Mutations in a nanobody designed against a CdiI immunity protein

The starting design was a 121-residue nanobody (VHH) modelled against a CdiI immunity protein domain-containing protein from Comamonadaceae. All structures and effects described here were computed, and none was confirmed by experiment.

Target sequence: MRFELIDHLTKVYFGQDADILFGETGAEIMASYRESSTPAELAALRAEIADYLGSHDDVEAAFARDFPRDYIPEDFGTSAKQFLDSVLAAVQ

Starting nanobody sequence: QVQLQESGGGLVQAGGSLRLSCAASGTLSPRNIMGWYRQAPGKEREFVAAISSSGRTKYADSVKGRFTISRDNAKNTVYLQMNSLKPEDTAVYYCAVKLFYIEPGTTETYWGQGTQVTVSS

Predicted structure:
């Protein structure tokens, strides 16, 4: 699957019960993600996000359809672009 | 597999207190949620409270300030302290454990058999 890491992140880390499992903020959730990830996995996620952003003219519509999130923390915004940019910043 | 055993239910007058316990046997994944749900006659099962393996808690609005959830990770046991009980709290209370497997990103949910709580006016 081309975007399997984005799928895993959104389904698992920003899914139902994310606030009780990983943290109340996007920053806290991403700290948990980094803790369980290797540098190679973090680099792969960054590359996947860059590929996704470069492959879609209407990222907002595509992302909402492909990778719905049940938990939307305020610090990561509500748009797909804001979310993906915040994830990129967290895994630099 | 995980088996759950609830205890502590019973009959109590309004304004009273009860403490429910639920012990889990078997192996729990490192990331898990233990919680309580309840079902009154003729109603759907509803969420009451949950506590994660890291100690984060969540409560239904109807019980906030009256109920306190806690857990003992060494015993794999969750507790529900129920204070200021009301007749509308009358229900069968079910313990639940959700095991969360980060890879491959799946969950498993186990339920207890339930314990009756009856609050008389």
């Amino acid at each position: 699957m081309r975007f399997e890491l984005i799928d895993h992140l959104t389904k698992v880390y920003f899914g139902q019960d994310a606030d009780i499992l990983f943290g109340e903020t996007g920053a806290e959730i991403m700290a948990s993600y980094r803790e369980s990830s290797t540098p190679a996995e973090l680099a792969a996620l960054r590359a996947e996000i860059a590929d996704y952003l470069g492959s879609h003219d209407d990222v907002e519509a595509a992302f909402a359809r492909d990778f719905p999130r049940d938990y939307i923390p305020e610090d990561f915004g509500t748009s797909a672009k804001q979310f993906l940019d915040s994830v990129l910043a967290a895994v630099q | 597999q995980v088996q759950l055993q609830e205890s502590g239910g019973g009959l109590v007058q309004a304004g009273g207190s009860l403490r429910l316990s639920c012990a889990a046997s078997g192996t729990l994944s490192p990331r898990n949620i233990m919680g309580w749900y309840r079902q009154a006659p003729g109603k759907e099962r509803e969420f009451v409270a949950a506590i994660s393996s890291s100690g984060r808690t969540k409560y239904a609005d109807s019980v906030k300030g009256r109920f306190t959830i806690s857990r003992d990770n060494a015993k794999n046991t969750v507790y529900l302290q129920m204070n200021s009980l009301k007749p509308e709290d009358t229900a069968v209370y079910y313990c639940a454990v959700k095991l969360f497997y980060i890879e491959p990103g799946t969950t498993e949910t186990y339920w207890g058999q339930g314990t009756q709580v009856t609050v008389s006016s």

Numbering is sequential along each chain, with no antibody scheme applied. The nanobody sat over the target's helical I20, L21 and F22 and the nearby loop residue D17. In CDR1, R31 lay against target F22 and hydrogen-bonded to S32, while I33 covered D17, I20 and L21. In CDR2, S52 and R56 flanked target I20. From CDR3, K98 formed a salt bridge with target D17, F100 rested on L21, and I102 met Y13 and F22. This design was the first running best.

1. R31K, S52L and S54Y altered the arginine on target F22 and S32, the serine hydrogen-bonded to the backbone of target I20, and a serine grazing I20. The variant was predicted to impair binding and could not be placed reliably. Leucine cannot form serine's side-chain hydrogen bond and may have crowded the site, though no mutation was isolated.

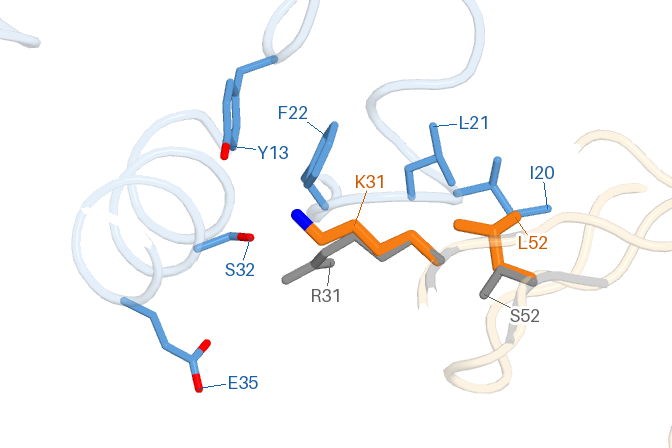
R31K and S52L overlaid on the earlier pose near target I20, L21, F22 and S32, with old side chains gray, new ones orange and target residues blue. The close-ups each come from a single predicted structure, whose polar contacts are dashed; the text goes by what most predictions agree on, which may be fewer bonds.

2. R56N and I102V shortened the side chains lying on target I20 and on Y13 and F22, respectively. Predicted binding was impaired, with no dependable pose. Both may have withdrawn packing from the target's hydrophobic surface.

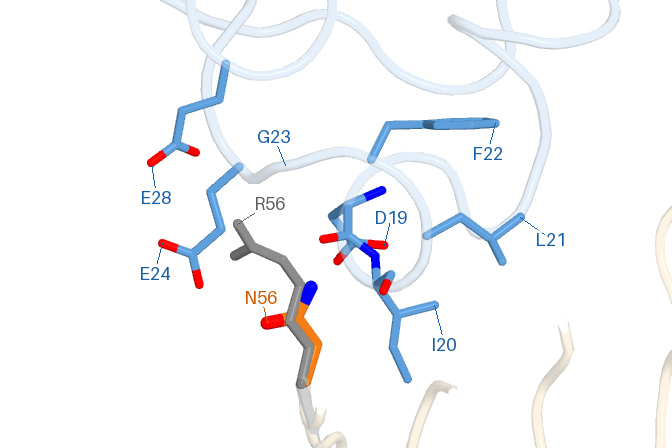
R56N overlaid on the earlier pose near target I20, F22 and E24.

3. S29L, P30G and R31I remodelled CDR1, where only R31, at target F22 and S32, had steady contacts. Predicted binding was essentially unchanged. I31 lay against target L21 and F22, S52 reached L21, and R56 gained packing and a backbone hydrogen bond at F22. These contacts may have offset the lost bond to S32.

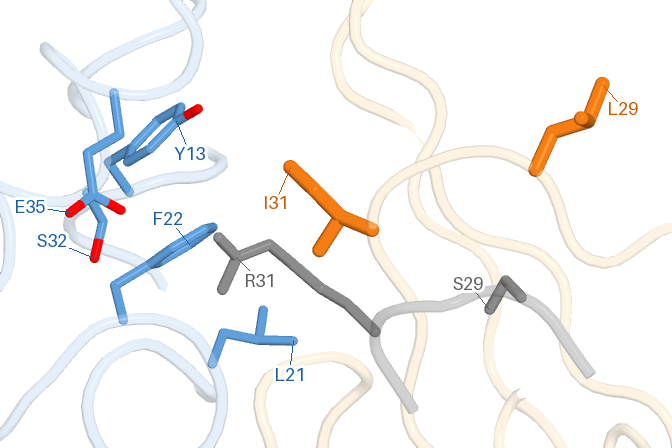
R31I and S29L with target L21, F22 and S32.

4. A50K and T57R lengthened two CDR2 residues that brushed target I20, while I102Y replaced the isoleucine on Y13 and F22. Together they were predicted to impair binding, and the placement became uncertain. Two added cations beside a hydrophobic residue might have been costly, but the effects could not be separated.

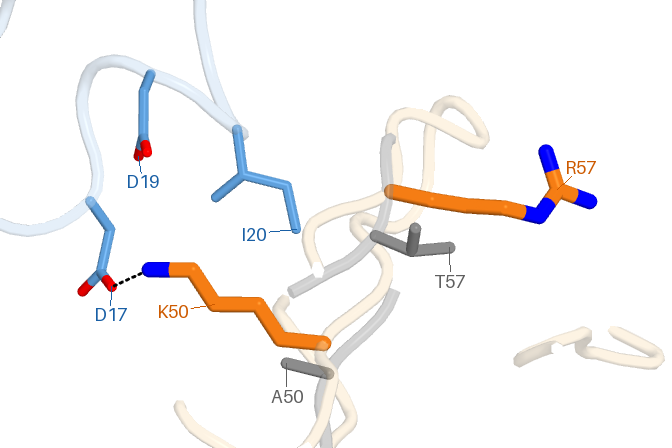
A50K and T57R with target D17, D19 and I20.

5. S52I and R56G changed both CDR2 residues flanking target I20, and F100Y added a hydroxyl to the ring on target L21. This combination impaired predicted binding and gave no trustworthy pose. Branched bulk at 52, lost packing at 56 or a polar group near L21 could each have contributed.

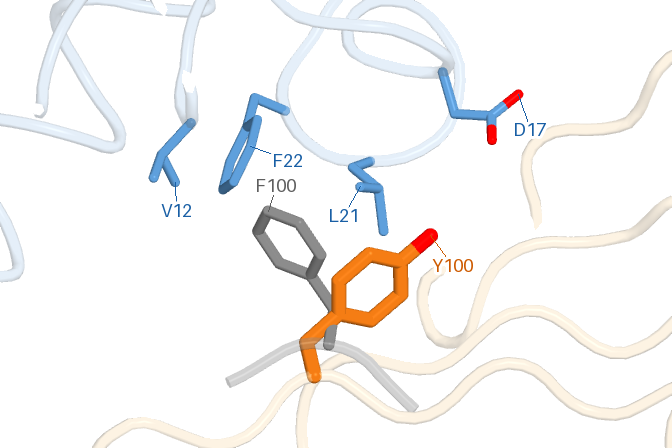
F100Y overlaid on the earlier pose near target V12, L21 and F22.

6. A50G, F100T and G105R affected residues that skimmed target I20, rested on L21 and skimmed V12, respectively. Binding was predicted to suffer, and the complex was poorly defined. Possibly threonine was too polar for L21, or arginine too large for a site that had held glycine.

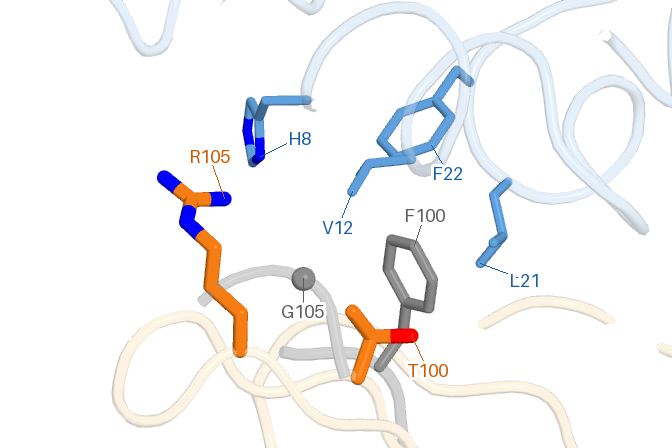
G105R and F100T overlaid on the earlier pose near target H8, V12 and L21.

7. S29L alone changed a CDR1 serine with no consistent target contact. It was predicted to impair binding, leaving the nanobody without a reliable position. The contacts did not explain this, and the same mutation had been tolerated in variant 3.

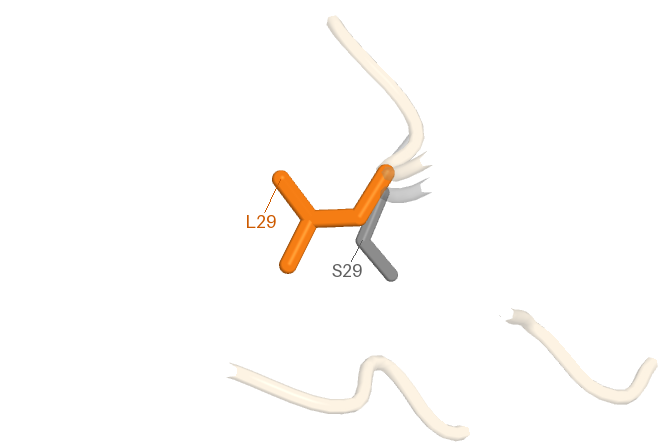
S29L overlaid on the earlier pose, with no target residue close enough to draw.

8. S52A and F100A removed the hydroxyl bonded to the target I20 backbone and the ring lying on target L21. Little changed in predicted binding. The alanines still touched I20 and L21, respectively, suggesting that neither the hydrogen bond nor the ring was indispensable here.

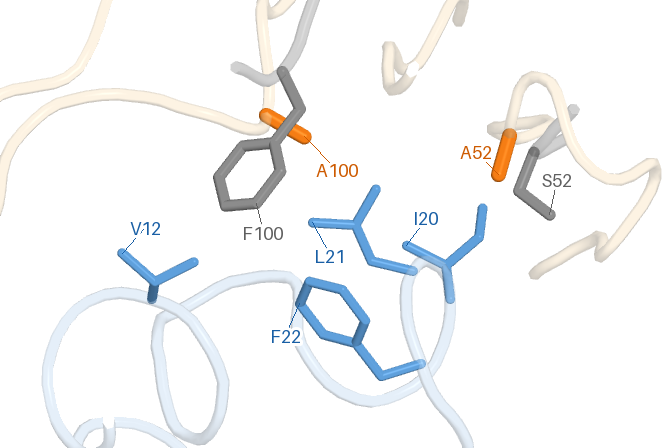
F100A and S52A with target I20, L21 and F22.

9. R56H and F100Y changed the contacts with target I20 and L21, while E103P replaced a CDR3 glutamate with no steady partner. The prediction was for impaired binding, without a settled pose. Every replacement of R56 had now accompanied a loss, as had both uses of F100Y, but always among other mutations. Proline might also have distorted the loop.

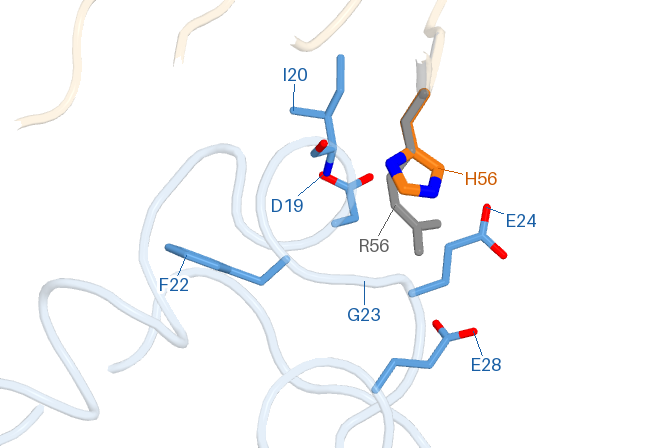
R56H overlaid on the earlier pose near target I20, F22 and E24.

10. I102Y replaced the CDR3 isoleucine on target Y13 and F22, and P104T a proline with no lasting contact. The pair was predicted to improve binding and became the running best. Y102 lay along the target helix at H8, V12 and Y13, hydrogen-bonding to Y13, and T104 made a backbone hydrogen bond to target K11. A ring with a polar tip plausibly suited this partly polar surface, although I102Y had not sufficed in variant 4 and the credit could not be divided.

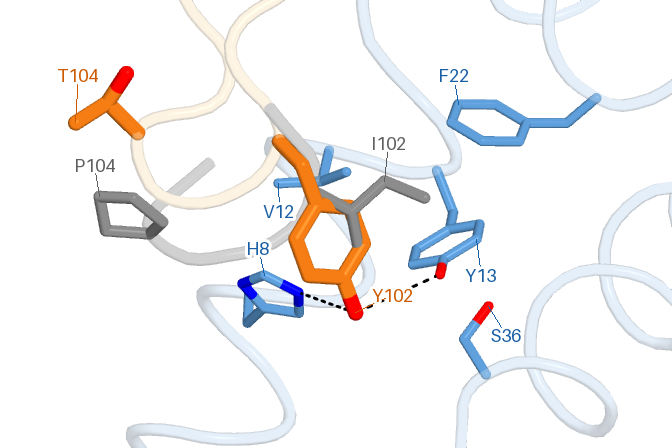
I102Y and P104T with target H8, V12 and Y13.

11. S53D and L99N changed two residues without regular contacts, and F100M replaced the ring that by now touched target V12, L21 and F22. Predicted binding improved again, and all three mutations were carried forward. M100 kept those partners, D53 grazed target L21, and N99 remained uninvolved. R31 gained a hydrogen bond to the target L21 backbone, and the Y102 backbone gained one to target H8. Flexible methionine may have let the loops settle more closely.

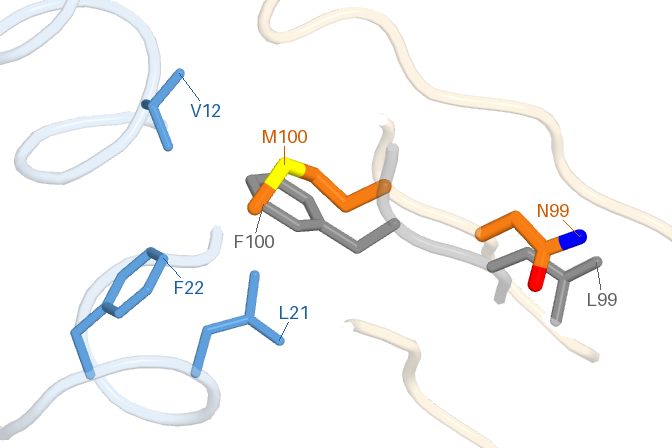
F100M and L99N with target V12, L21 and F22.

12. D53S restored serine in place of the CDR2 aspartate at the fringe of target L21. This reversal was predicted to impair binding severely, and the pose became unreliable. D53 therefore mattered in this background, though its slight contact did not explain why. It might have helped organize the nanobody's own loops.

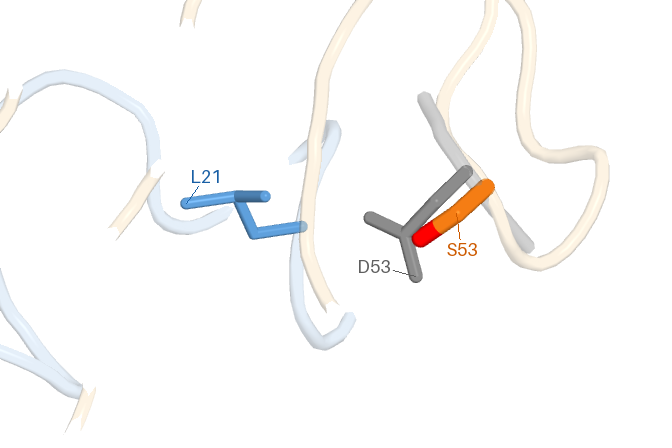
D53S beside target L21.

13. R31Q, S52P and Y102L replaced residues hydrogen-bonded to target L21, to I20, and to H8 and Y13, respectively. A large impairment of binding was predicted, with no credible placement. Leucine lacks tyrosine's ring and hydroxyl, and proline may have strained CDR2, but no single cause could be assigned.

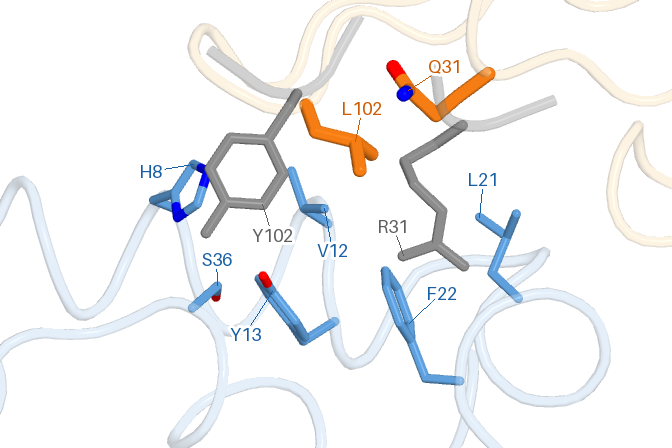
Y102L and R31Q with target H8, Y13, L21 and F22.

14. I33W and D53W put tryptophans in place of the isoleucine covering target D17, I20 and L21 and the aspartate bordering L21. Predicted binding was greatly impaired and the docking uncertain. The indole may have overfilled the space at 33, although variant 12 suggested that losing D53 could have been enough.

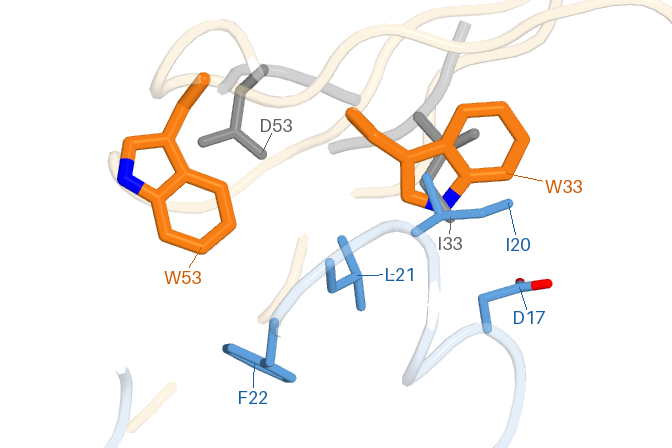
I33W and D53W with target D17, I20 and L21.

15. R31E reversed the charge of the residue that lay on target L21 and F22 and bonded to the L21 backbone. By itself it was predicted to impair binding sharply, and no convincing pose remained. A carboxylate cannot donate that hydrogen bond and was probably unwelcome against hydrophobic side chains on an acidic target.

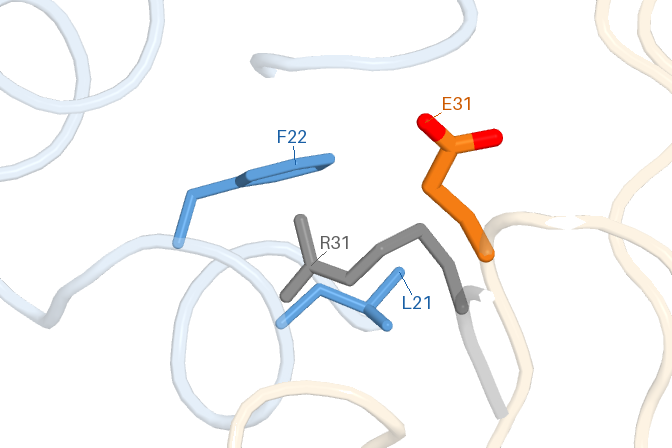
R31E with target L21 and F22.

16. A50R and T57I changed the residues brushing target I20, while Y102W enlarged the ring on target H8, V12 and Y13. Predicted binding stayed about level, and the running best was retained. R50 formed a salt bridge with target D17, I57 had no steady contact, and K58 reached target D19. W102 kept the interactions with H8 and Y13 but lost V12, so gains and losses may have cancelled.

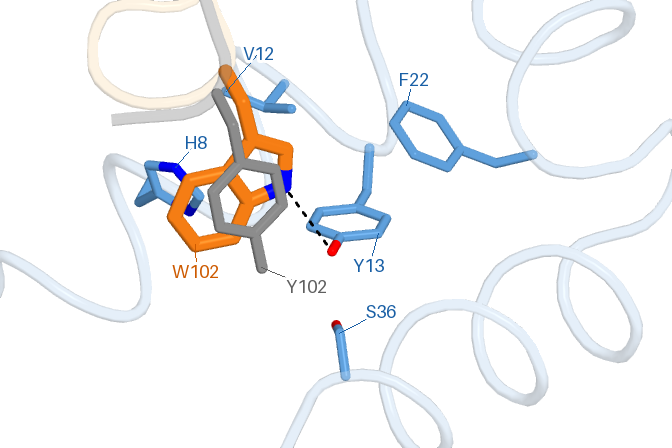
Y102W with target H8, V12 and Y13.

17. S29L was made again, now in the running best from variant 11, where the serine still had no steady partner. This time it was predicted to improve binding and was kept. L29 made no consistent target contact either, but K58 in CDR2 came to rest against target D19. Given variants 3 and 7, the effect seemed indirect and dependent on the surrounding sequence.

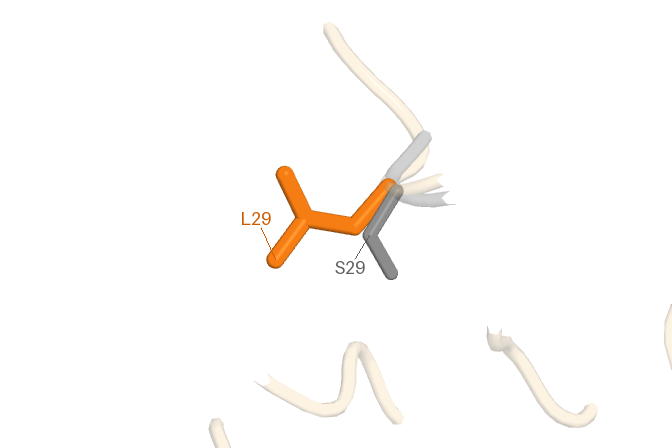
S29L, with no target residue near enough to be shown.

18. R31T shortened the arginine that touched target L21 and F22 and bonded to the L21 backbone. It made no appreciable difference to predicted binding and was not adopted. T31 retained only packing against L21. With isoleucine also tolerated in variant 3, the cost of R31E more likely came from the negative charge than from losing arginine.

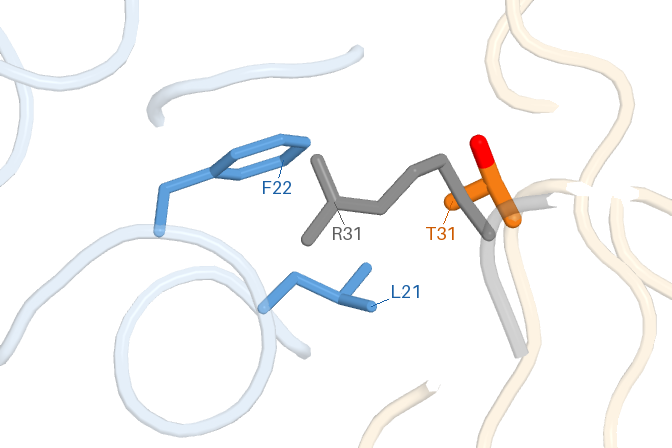
R31T with target L21 and F22.

Variant 17 was the best design overall, carrying S29L, S53D, L99N, F100M, I102Y and P104T. Its predicted binding was greatly improved over the start, and its interface was modelled with confidence.

Final nanobody sequence: QVQLQESGGGLVQAGGSLRLSCAASGTLLPRNIMGWYRQAPGKEREFVAAISDSGRTKYADSVKGRFTISRDNAKNTVYLQMNSLKPEDTAVYYCAVKNMYYETGTTETYWGQGTQVTVSS

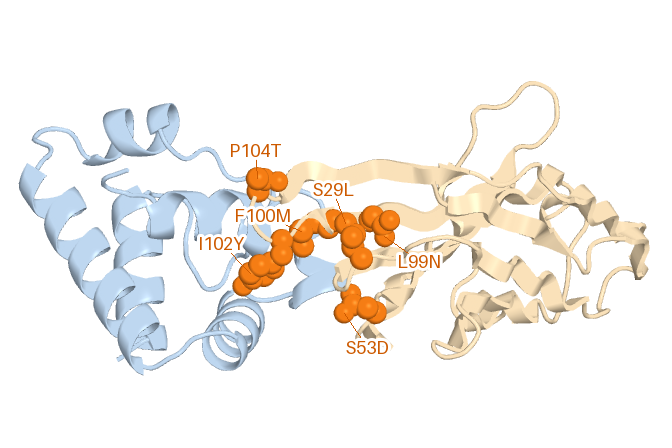
The final complex, with the target pale blue, the nanobody pale orange and side chains that differ from the start as orange spheres.

The predictions favored a binder that covered the target's hydrophobic I20, L21 and F22 and extended onto the helix bearing H8, V12 and Y13. In the nanobody, this meant isoleucine at 33, a small residue at 52, a long arginine at 56, a nonpolar side chain such as methionine at 100, and an aromatic hydrogen-bond donor, tyrosine or tryptophan, at 102. At the rim, K98 and K58 paired with target D17 and D19, though neither lysine was varied. Position 31 accepted arginine or smaller neutral residues against target L21. Aspartate at 53 and, in the later background, leucine at 29 were favored despite little or no direct contact.

The clearest changes to avoid were a negative charge at 31 and the loss of D53. Bulk at 33 or 52, proline at 52, shortening of R56, hydroxyl-bearing residues at 100 and small aliphatic replacements at 102 also accompanied poorer predicted binding, but only in combination with other mutations.